Client: The target is a response regulator receiver domain-containing protein from Pedobacter.

Target sequence: MEKVEILVVGCNPEILAVILRLINANEQWNATGAASYAETIDFLQSGTYSLLLLGAGLAEDEETGLRDFASANFPDLKIVDHFGGGSGLLFAEIYQALT

Starting antibody Fv: VH: QVQLVQSGAELKKPGSSVKVSCKASGYTFTRGVMNWVKQAPGQGLEWIGRIFLESGYTHYNQDFKDKATLTVDKSTNTAYMELSSLRSEDTAVYYCARRARGGREDWGQGTLVTVSS VL: DIQMTQSPSTLSASVGDRVTITCKASENIDYDLSWYQQKPGKAPKLLIYGASSLHTGVPSRFSGSGSGTDFTLTISSLQPDDFATYYCGQDFDETLTFGQGTKVEVK

Here is the predicted structure of the unmutated complex.
Amino acid sequence: MEKVEILVVGCNPEILAVILRLINANEQWNATGAASYAETIDFLQSGTYSLLLLGAGLAEDEETGLRDFASANFPDLKIVDHFGGGSGLLFAEIYQALT
Amino acid sequence: QVQLVQSGAELKKPGSSVKVSCKASGYTFTRGVMNWVKQAPGQGLEWIGRIFLESGYTHYNQDFKDKATLTVDKSTNTAYMELSSLRSEDTAVYYCARRARGGREDWGQGTLVTVSS
Amino acid sequence: DIQMTQSPSTLSASVGDRVTITCKASENIDYDLSWYQQKPGKAPKLLIYGASSLHTGVPSRFSGSGSGTDFTLTISSLQPDDFATYYCGQDFDETLTFGQGTKVEVK
């Protein structure tokens, strides 16, 4: 079964764990968590993802750099902000990006 | 810093409609979600709905899905809430509140809508 | 719908007191709980999101704890500026549901 690969960036480990659990509960999705800018770059270079979900904790220059890096190197990757919230915001964010 | 400025107080007759505006300053307006909240006199907070500022996608409280319509004009950085078929129980202060990435949240100053015959 | 129940409804306190307000969700909401402060005639103000994360500019005397269904807002040493009404709010599902509020007033 081929799943949609979602890379989630979040610097708060407790919140990141919740987001990963919620995404992975959908059998059509697979979430990988990155806790820093550097770790996100490492995952992007070693794996293949359909969506990059930007959570809390990146500095503004890190966020800008990550968007620039991803756009330049992975033009088909969808980049989406996570606005913090429950499963309603999370799933709406993902569904909109995938359609 | 994002500031949200709402339109002024409205005095409306039953059966009419009102459109409340919520104008934001800032170049990152579309990166966020705008919630709308009702507070009737002496009462708590009641969520009306939200609109994703980039896409225009909406969620509504079931109790308001036939009452409220949420829209956004990205060219003017303005979100709108229209209330239709106004009744006396629609008398309230209405707030817009923008949630952005990183848990940031800003509230407008509120718009009093009074429905009186 | 997920219902949020706050207690107490009203709390009388003096400057310097430790104040504790609780919020109970009708079902699991993980960490998706926010705390708000509202003063008369003013918009609500976000204090805490994600159950325990302080919003920018909020004094460190405010703290939040809990997960699942039981949540607590604590003011470690009440200041004159803290007399207000406090709301919890959940955004775990597609809806946003508020508690009924807790008024903290001068003893």
């Amino acid at each position: 079964m081929e799943k949609v690969e979602i890379l989630v960036v979040g610097c708060n480990p407790e919140i990141l764990a919740v987001i990963l659990r919620l995404i992975n509960a959908n059998e059509q999705w697979n979430a990988t968590g990155a806790a820093s800018y550097a770790e996100t770059i490492d995952f992007l270079q070693s794996g293949t993802y359909s969506l990059l979900l930007l959570g809390a904790g990146l500095a503004e220059d890190e966020e800008t750099g990550l968007r620039d890096f991803a756009s330049a190197n992975f033009p088909d990757l969808k980049i989406v902000d996570h606005f913090g919230g429950g499963s309603g915001l999370l799933f709406a964010e993902i569904y909109q990006a995938l359609t | 810093q994002v500031q949200l400025v709402q339109s002024g107080a409205e005095l409306k007759k039953p059966g009419s409609s009102v459109k409340v505006s919520c104008k934001a300053s800032g170049y990152t307006f579309t990166r966020g979600v705008m919630n709308w909240v009702k507070q009737a006199p002496g009462q708590g907070l009641e969520w009306i709905g939200r609109i994703f500022l980039e896409s225009g996608y909406t969620h509504y409280n079931q109790d308001f899905k036939d009452k409220a319509t949420l829209t956004v004009d990205k060219s003017t950085n303005t979100a709108y809430m229209e209330l239709s078929s106004l009744r006396s129980e629609d008398t309230a202060v209405y707030y817009c509140a923008r949630r952005a990435r990183g848990g940031r949240e800003d509230w407008g100053q509120g718009t009093l809508v009074t429905v009186s015959s | 719908d997920i219902q949020m129940t706050q207690s107490p409804s009203t709390l009388s306190a003096s400057v310097g007191d430790r104040v504790t307000i609780t919020c109970k969700a009708s079902e699991n909401i993980d960490y998706d709980l926010s705390w708000y402060q509202q003063k008369p005639g003013k918009a609500p103000k976000l204090l805490i999101y994600g159950a325990s994360s302080l919003h920018t500019g909020v004094p460190s005397r405010f703290s939040g704890s809990g997960s699942g269904t039981d949540f607590t807002l604590t003011i470690s040493s009440l200041q004159p500026d803290d007399f207000a009404t406090y709301y919890c709010g959940q955004d775990f599902d597609e809806t946003l549901t508020f508690g009924q509020g807790t008024k903290v007033e001068v003893k």

Consultant: All the structures and binding effects here come from computation, not measurement.

Client: Numbering each chain sequentially, what does VL D93Y do?

Consultant: Predicted affinity is essentially unchanged. VL Asp93 only grazes target Gly88, and tyrosine only grazes target Phe91, so this CDR-L3 position seems peripheral. The starting design remains the running best.

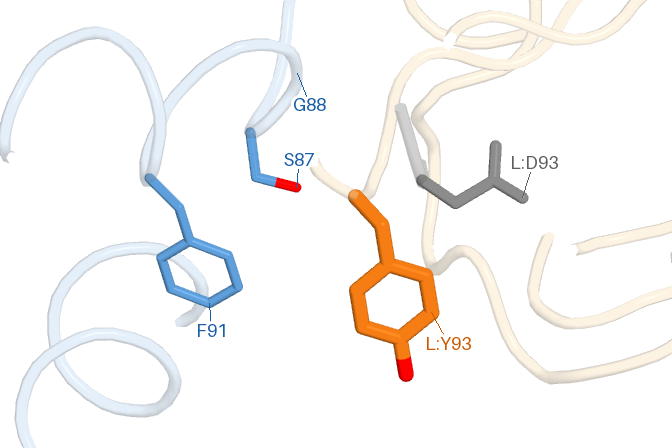
VL D93Y near target Ser87, Gly88 and Phe91, with the old side chain gray, the new one orange and target residues blue. These views use one predicted model apiece and draw its polar contacts as dashes; the text follows the consensus of the predictions, so the two can differ.

Client: What about VH R31N, in CDR-H1?

Consultant: The modelled interaction gets weaker. VH Arg31 forms a salt bridge with target Glu63, despite lying near the positive target Arg67. Asparagine reaches target Asp81 and Phe83 instead, but gives up that bridge, and two hydrogen bonds to the target backbone disappear elsewhere. The long, charged side chain probably suits this spot better, and it stays.

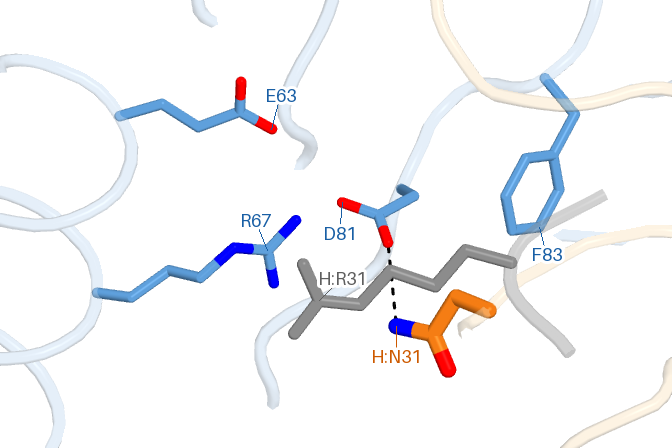
VH R31N with target Glu63, Arg67, Asp81 and Phe83.

Client: And VH R50K + VH F52M + VL D91E?

Consultant: That is a large predicted loss. In the running best, VH Arg50 rests against target Leu89, VH Phe52 covers target Phe83, Leu89 and Ala92, and VL Asp91 brushes Leu89. The variant yields no reliable complex, so disruption of this hydrophobic patch is only a plausible guess.

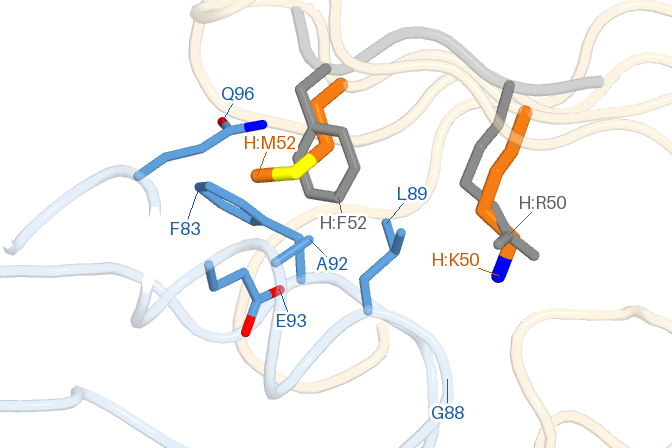
VH F52M + VH R50K near target Phe83, Leu89 and Ala92.

Client: How does VH R31L + VH F52Y + VL E94G fare?

Consultant: It is predicted to bind much more weakly. Leucine cannot form the salt bridge of VH Arg31, and tyrosine adds a hydroxyl to the nonpolar ring of VH Phe52; VL Glu94 has no stable contact to lose. With no trustworthy placement on the target, I cannot apportion the blame.

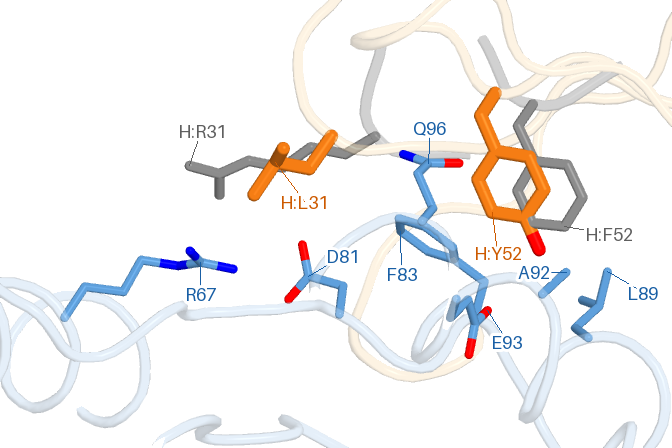
VH F52Y + VH R31L near target Arg67, Asp81, Phe83 and Leu89.

Client: What happens with VH T28D + G32A + A100R?

Consultant: Predicted affinity increases, and this becomes the running best. The contacts do not explain it: before and after, VH position 28 has no lasting contact, while VH positions 32 and 100 merely skim target Phe83. All three changes carry forward, with no way to credit one.

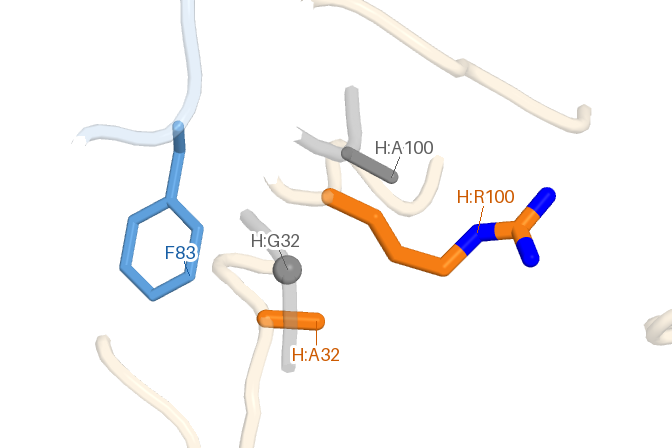
VH G32A + A100R beside target Phe83.

Client: What does VH F52T do?

Consultant: The modelled interaction gets far weaker. In the running best, this CDR-H2 ring lies against target Phe83, Ala92 and Gln96, whereas threonine holds no consistent contact. As a lone change, it points to VH Phe52 as an anchor, probably because a broad ring buries surface that a short side chain cannot reach.

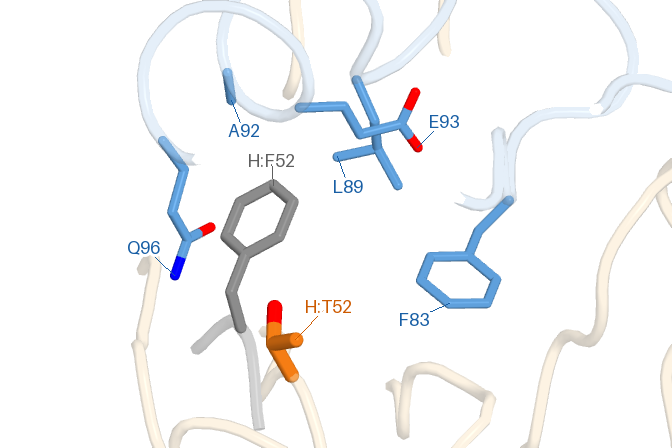
VH F52T with target Phe83, Leu89, Ala92 and Gln96.

Client: And VH R99T + VL G50Y + VL E94D?

Consultant: Predicted affinity decreases, so none is kept. VH Thr99 still meets target Phe83, as arginine does. VL Tyr50 goes beyond glycine's light touch, leaning on target Ile15 and hydrogen bonding to target His82. VL position 94 stays at the edge of target Gly88. The added contacts leave the loss unexplained.

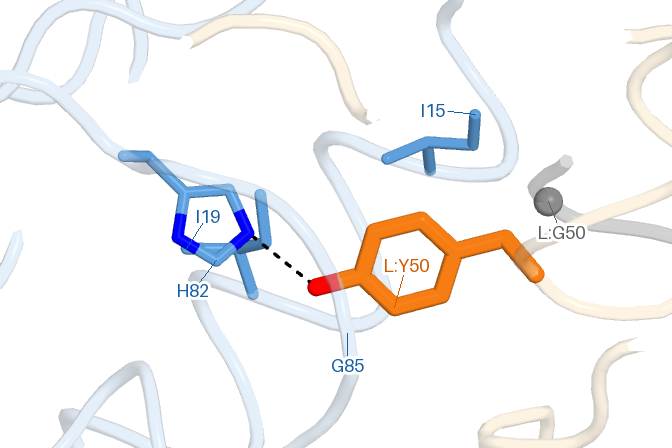
VL G50Y with target Ile15, Ile19, His82 and Gly85.

Client: How about VH Y57H?

Consultant: Predicted binding holds level. VH Tyr57 brushes target Ala92 and Gln96, and histidine settles more closely against Gln96. Either ring seems acceptable at this edge of CDR-H2, and the running best keeps tyrosine.

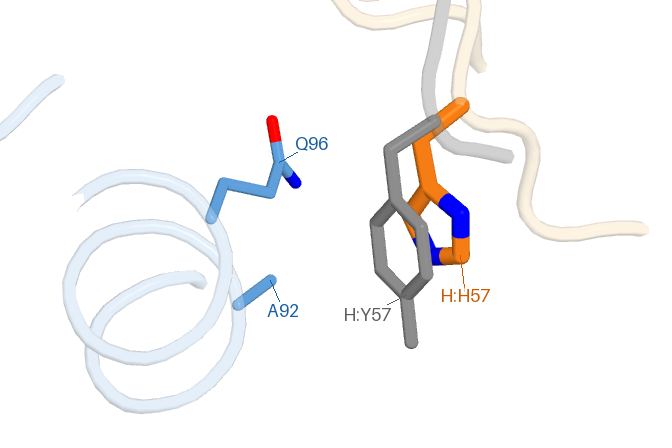
VH Y57H beside target Ala92 and Gln96.

Client: What comes of VL D91S + F92W, in CDR-L3?

Consultant: This is a predicted gain and the new running best. VL Phe92 only skims target Ser87 and Gly88, but tryptophan lies against target Val18, Leu22 and Gly86, and its backbone hydrogen bonds to that of Ser87. The backbone bond from VL position 91 moves from target Gly88 to Gly86. VH Arg99 also gains a bond to the target Phe83 backbone, while VL Asp32 loses its bonds to Ser87. The larger ring plausibly fills a hydrophobic patch, though serine may contribute too.

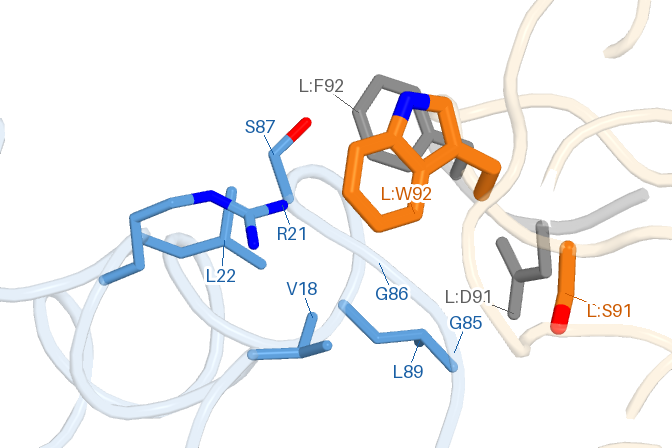
VL F92W + D91S with target Val18, Leu22, Gly86 and Ser87.

Client: And VH R99Y + VH R101F + VL G50P?

Consultant: Predicted affinity falls sharply. VH Arg101 normally lies along target Leu54, Gly55, Glu63 and Asp81 and hydrogen bonds to the Gly55 backbone, while VH Arg99 bonds to the target Phe83 backbone. VL Gly50 has no regular contact. Aromatic rings may be poor substitutes for these CDR-H3 arginines, or proline may distort CDR-L2, but no dependable complex emerges to settle it.

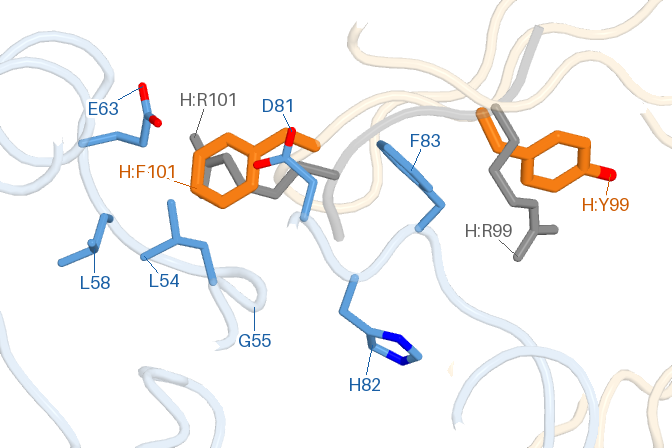
VH R101F + R99Y near target Leu54, Gly55, Glu63, Asp81 and Phe83.

Client: What does VL L96Q do?

Consultant: The variant is predicted to bind more tightly and becomes the running best. Neither side chain at this CDR-L3 position makes sustained contact with the target, but VH Arg99 now reaches target Leu89. Any benefit is presumably indirect, perhaps through how the loops sit together.

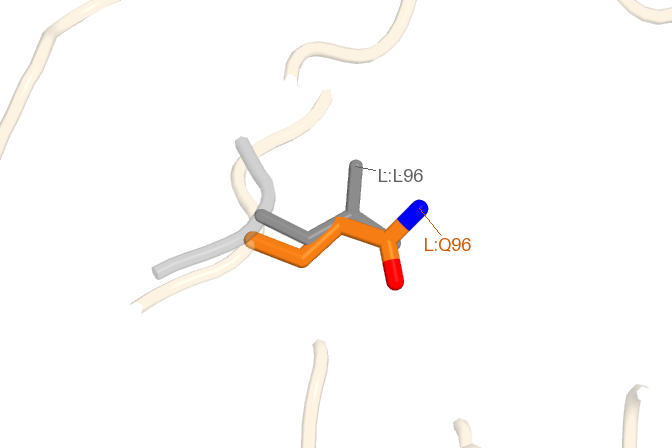
VL L96Q, with no target residue close enough to draw.

Client: How does VH G102S turn out?

Consultant: It brings a predicted loss and is dropped. Serine keeps glycine's backbone hydrogen bond with target His82 and adds one to the target Ala56 backbone, but neighboring VH Arg101 loses its close fit against target Gly55. Even a small side chain may displace this stretch of CDR-H3.

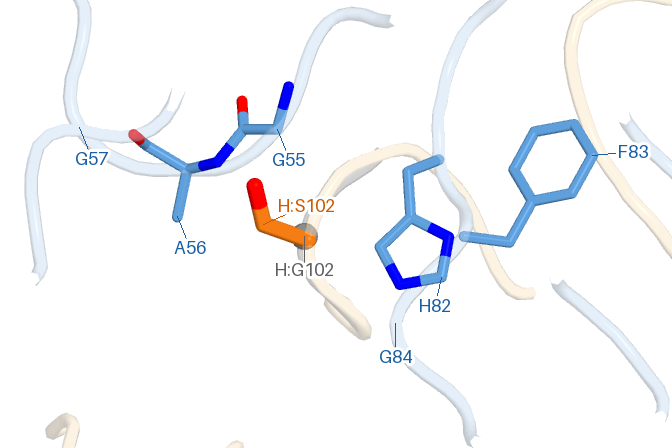
VH G102S with target Gly55, Ala56, His82 and Phe83.

Client: What about VH F52K + VL Y31M + VL W92H?

Consultant: The modelled interaction gets much weaker. VH Lys52 trades phenylalanine's broad nonpolar contact for a hydrogen bond to target Gln96. VL Met31 still touches target Glu14 and Ile15, but lacks tyrosine's bond to Glu14 and its contact with target Val18. VL His92 gives up Val18 and target Leu22. Losing hydrophobic contact in both chains probably explains it, though the changes cannot be separated.

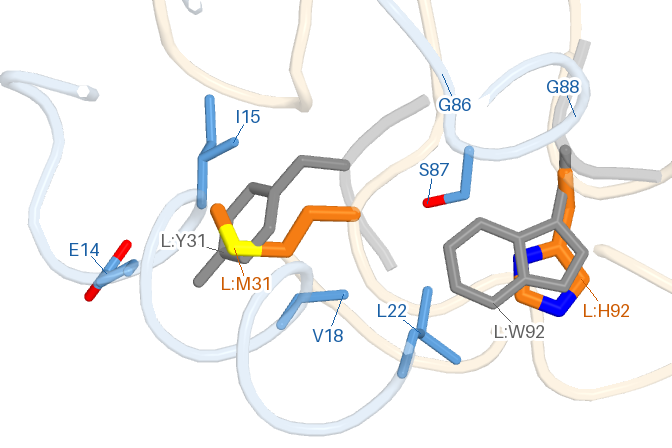
VL W92H + Y31M with target Glu14, Ile15, Val18 and Leu22.

Client: And VH R31K + VL Y31G + VL D93V?

Consultant: Here the predicted loss is large. VH Arg31 bridges to both target Glu63 and Asp81 in the running best; lysine forms neither bridge yet remains near the like charge of target Arg67. VL Gly31 abandons tyrosine's contacts with target Glu14, Ile15 and Val18. VL position 93 still only grazes target Gly88, so the first two changes are the likelier causes.

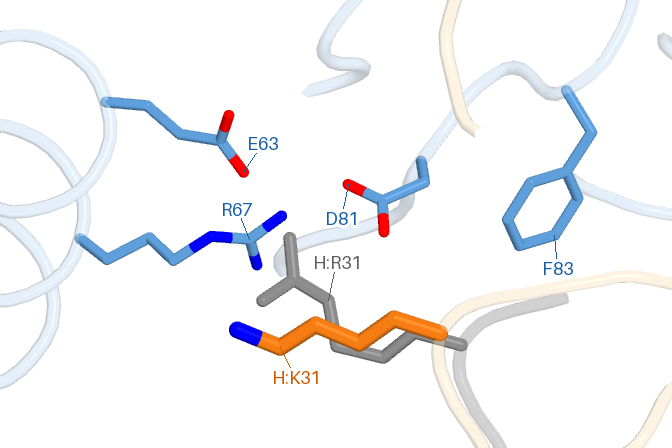
VH R31K with target Glu63, Arg67, Asp81 and Phe83.

Client: What happens with VL D32S, in CDR-L1?

Consultant: Predicted affinity increases, making this the running best. Both residues sit against target Gly85 and hydrogen bond to the target Gly86 backbone, so the contacts offer no explanation. Perhaps a neutral hydroxyl is less costly than a carboxylate to bury against this glycine-rich loop.

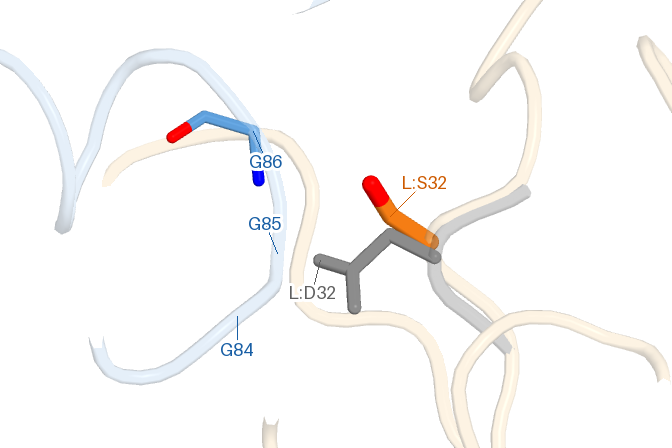
VL D32S beside target Gly84, Gly85 and Gly86.

Client: And VH E54G + VL S32D?

Consultant: That is predicted to bind more weakly, so neither change stays. VH position 54 has no persistent contact either way. The restored VL Asp32 touches target Gly85 but lacks serine's bond to target Gly86. This fits a preference for serine, although the VH change could also matter.

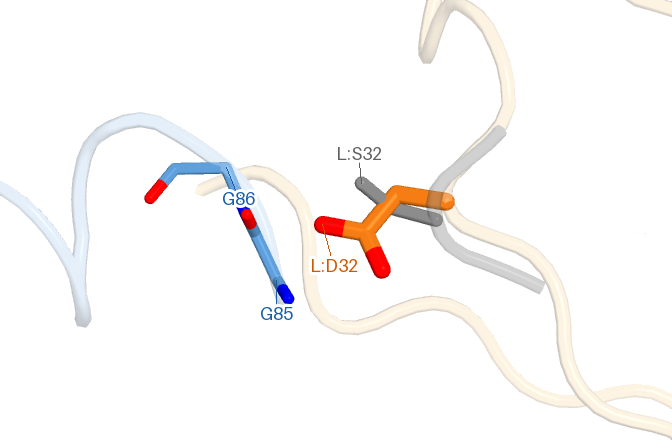
VL S32D beside target Gly85 and Gly86.

Client: Which design is best overall?

Consultant: The one with VH T28D + G32A + A100R and VL D32S + D91S + F92W + L96Q. It is predicted to bind far more tightly than the start, with a confidently modelled interface.

Its sequence: VH: QVQLVQSGAELKKPGSSVKVSCKASGYDFTRAVMNWVKQAPGQGLEWIGRIFLESGYTHYNQDFKDKATLTVDKSTNTAYMELSSLRSEDTAVYYCARRRRGGREDWGQGTLVTVSS VL: DIQMTQSPSTLSASVGDRVTITCKASENIDYSLSWYQQKPGKAPKLLIYGASSLHTGVPSRFSGSGSGTDFTLTISSLQPDDFATYYCGQSWDETQTFGQGTKVEVK

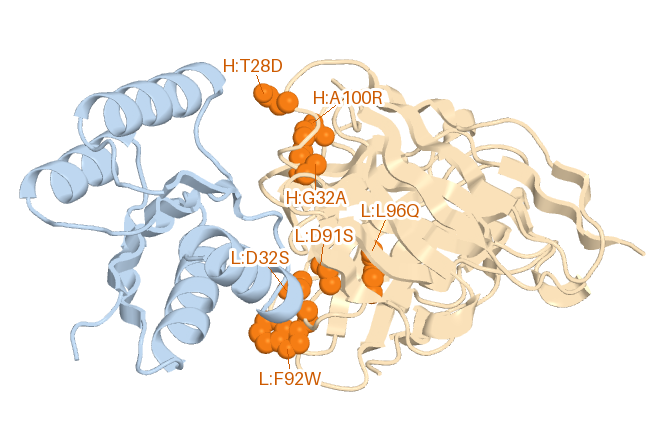
The final complex, with the target pale blue, the binder pale orange and side chains that differ from the start as orange spheres.

Client: What does this target want from a binder?

Consultant: The predictions favor aromatic cover on two hydrophobic patches: VH Phe52 over target Phe83, Leu89 and Ala92, and VL Tyr31 and Trp92 over target Ile15, Val18 and Leu22. They favor arginine at VH positions 31 and 101, beside target Glu63 and Asp81. The best design also pairs VL Asp30 with target Arg21.

Along the target stretch from His82 to Gly88, backbone hydrogen bonds and small residues appear to suit: glycine at VH positions 102 and 103, and serine at VL positions 32 and 91.

The predictions argue against replacing VH Phe52 or Arg31, adding a side chain at VH Gly102, or keeping aspartate at VL position 32. Support for VL Tyr31, VL Ser91, VL Trp92 and VH Arg101 is less direct, since they change only in combinations. Extra contacts alone do not ensure a predicted gain, especially when they disturb a neighbor's fit.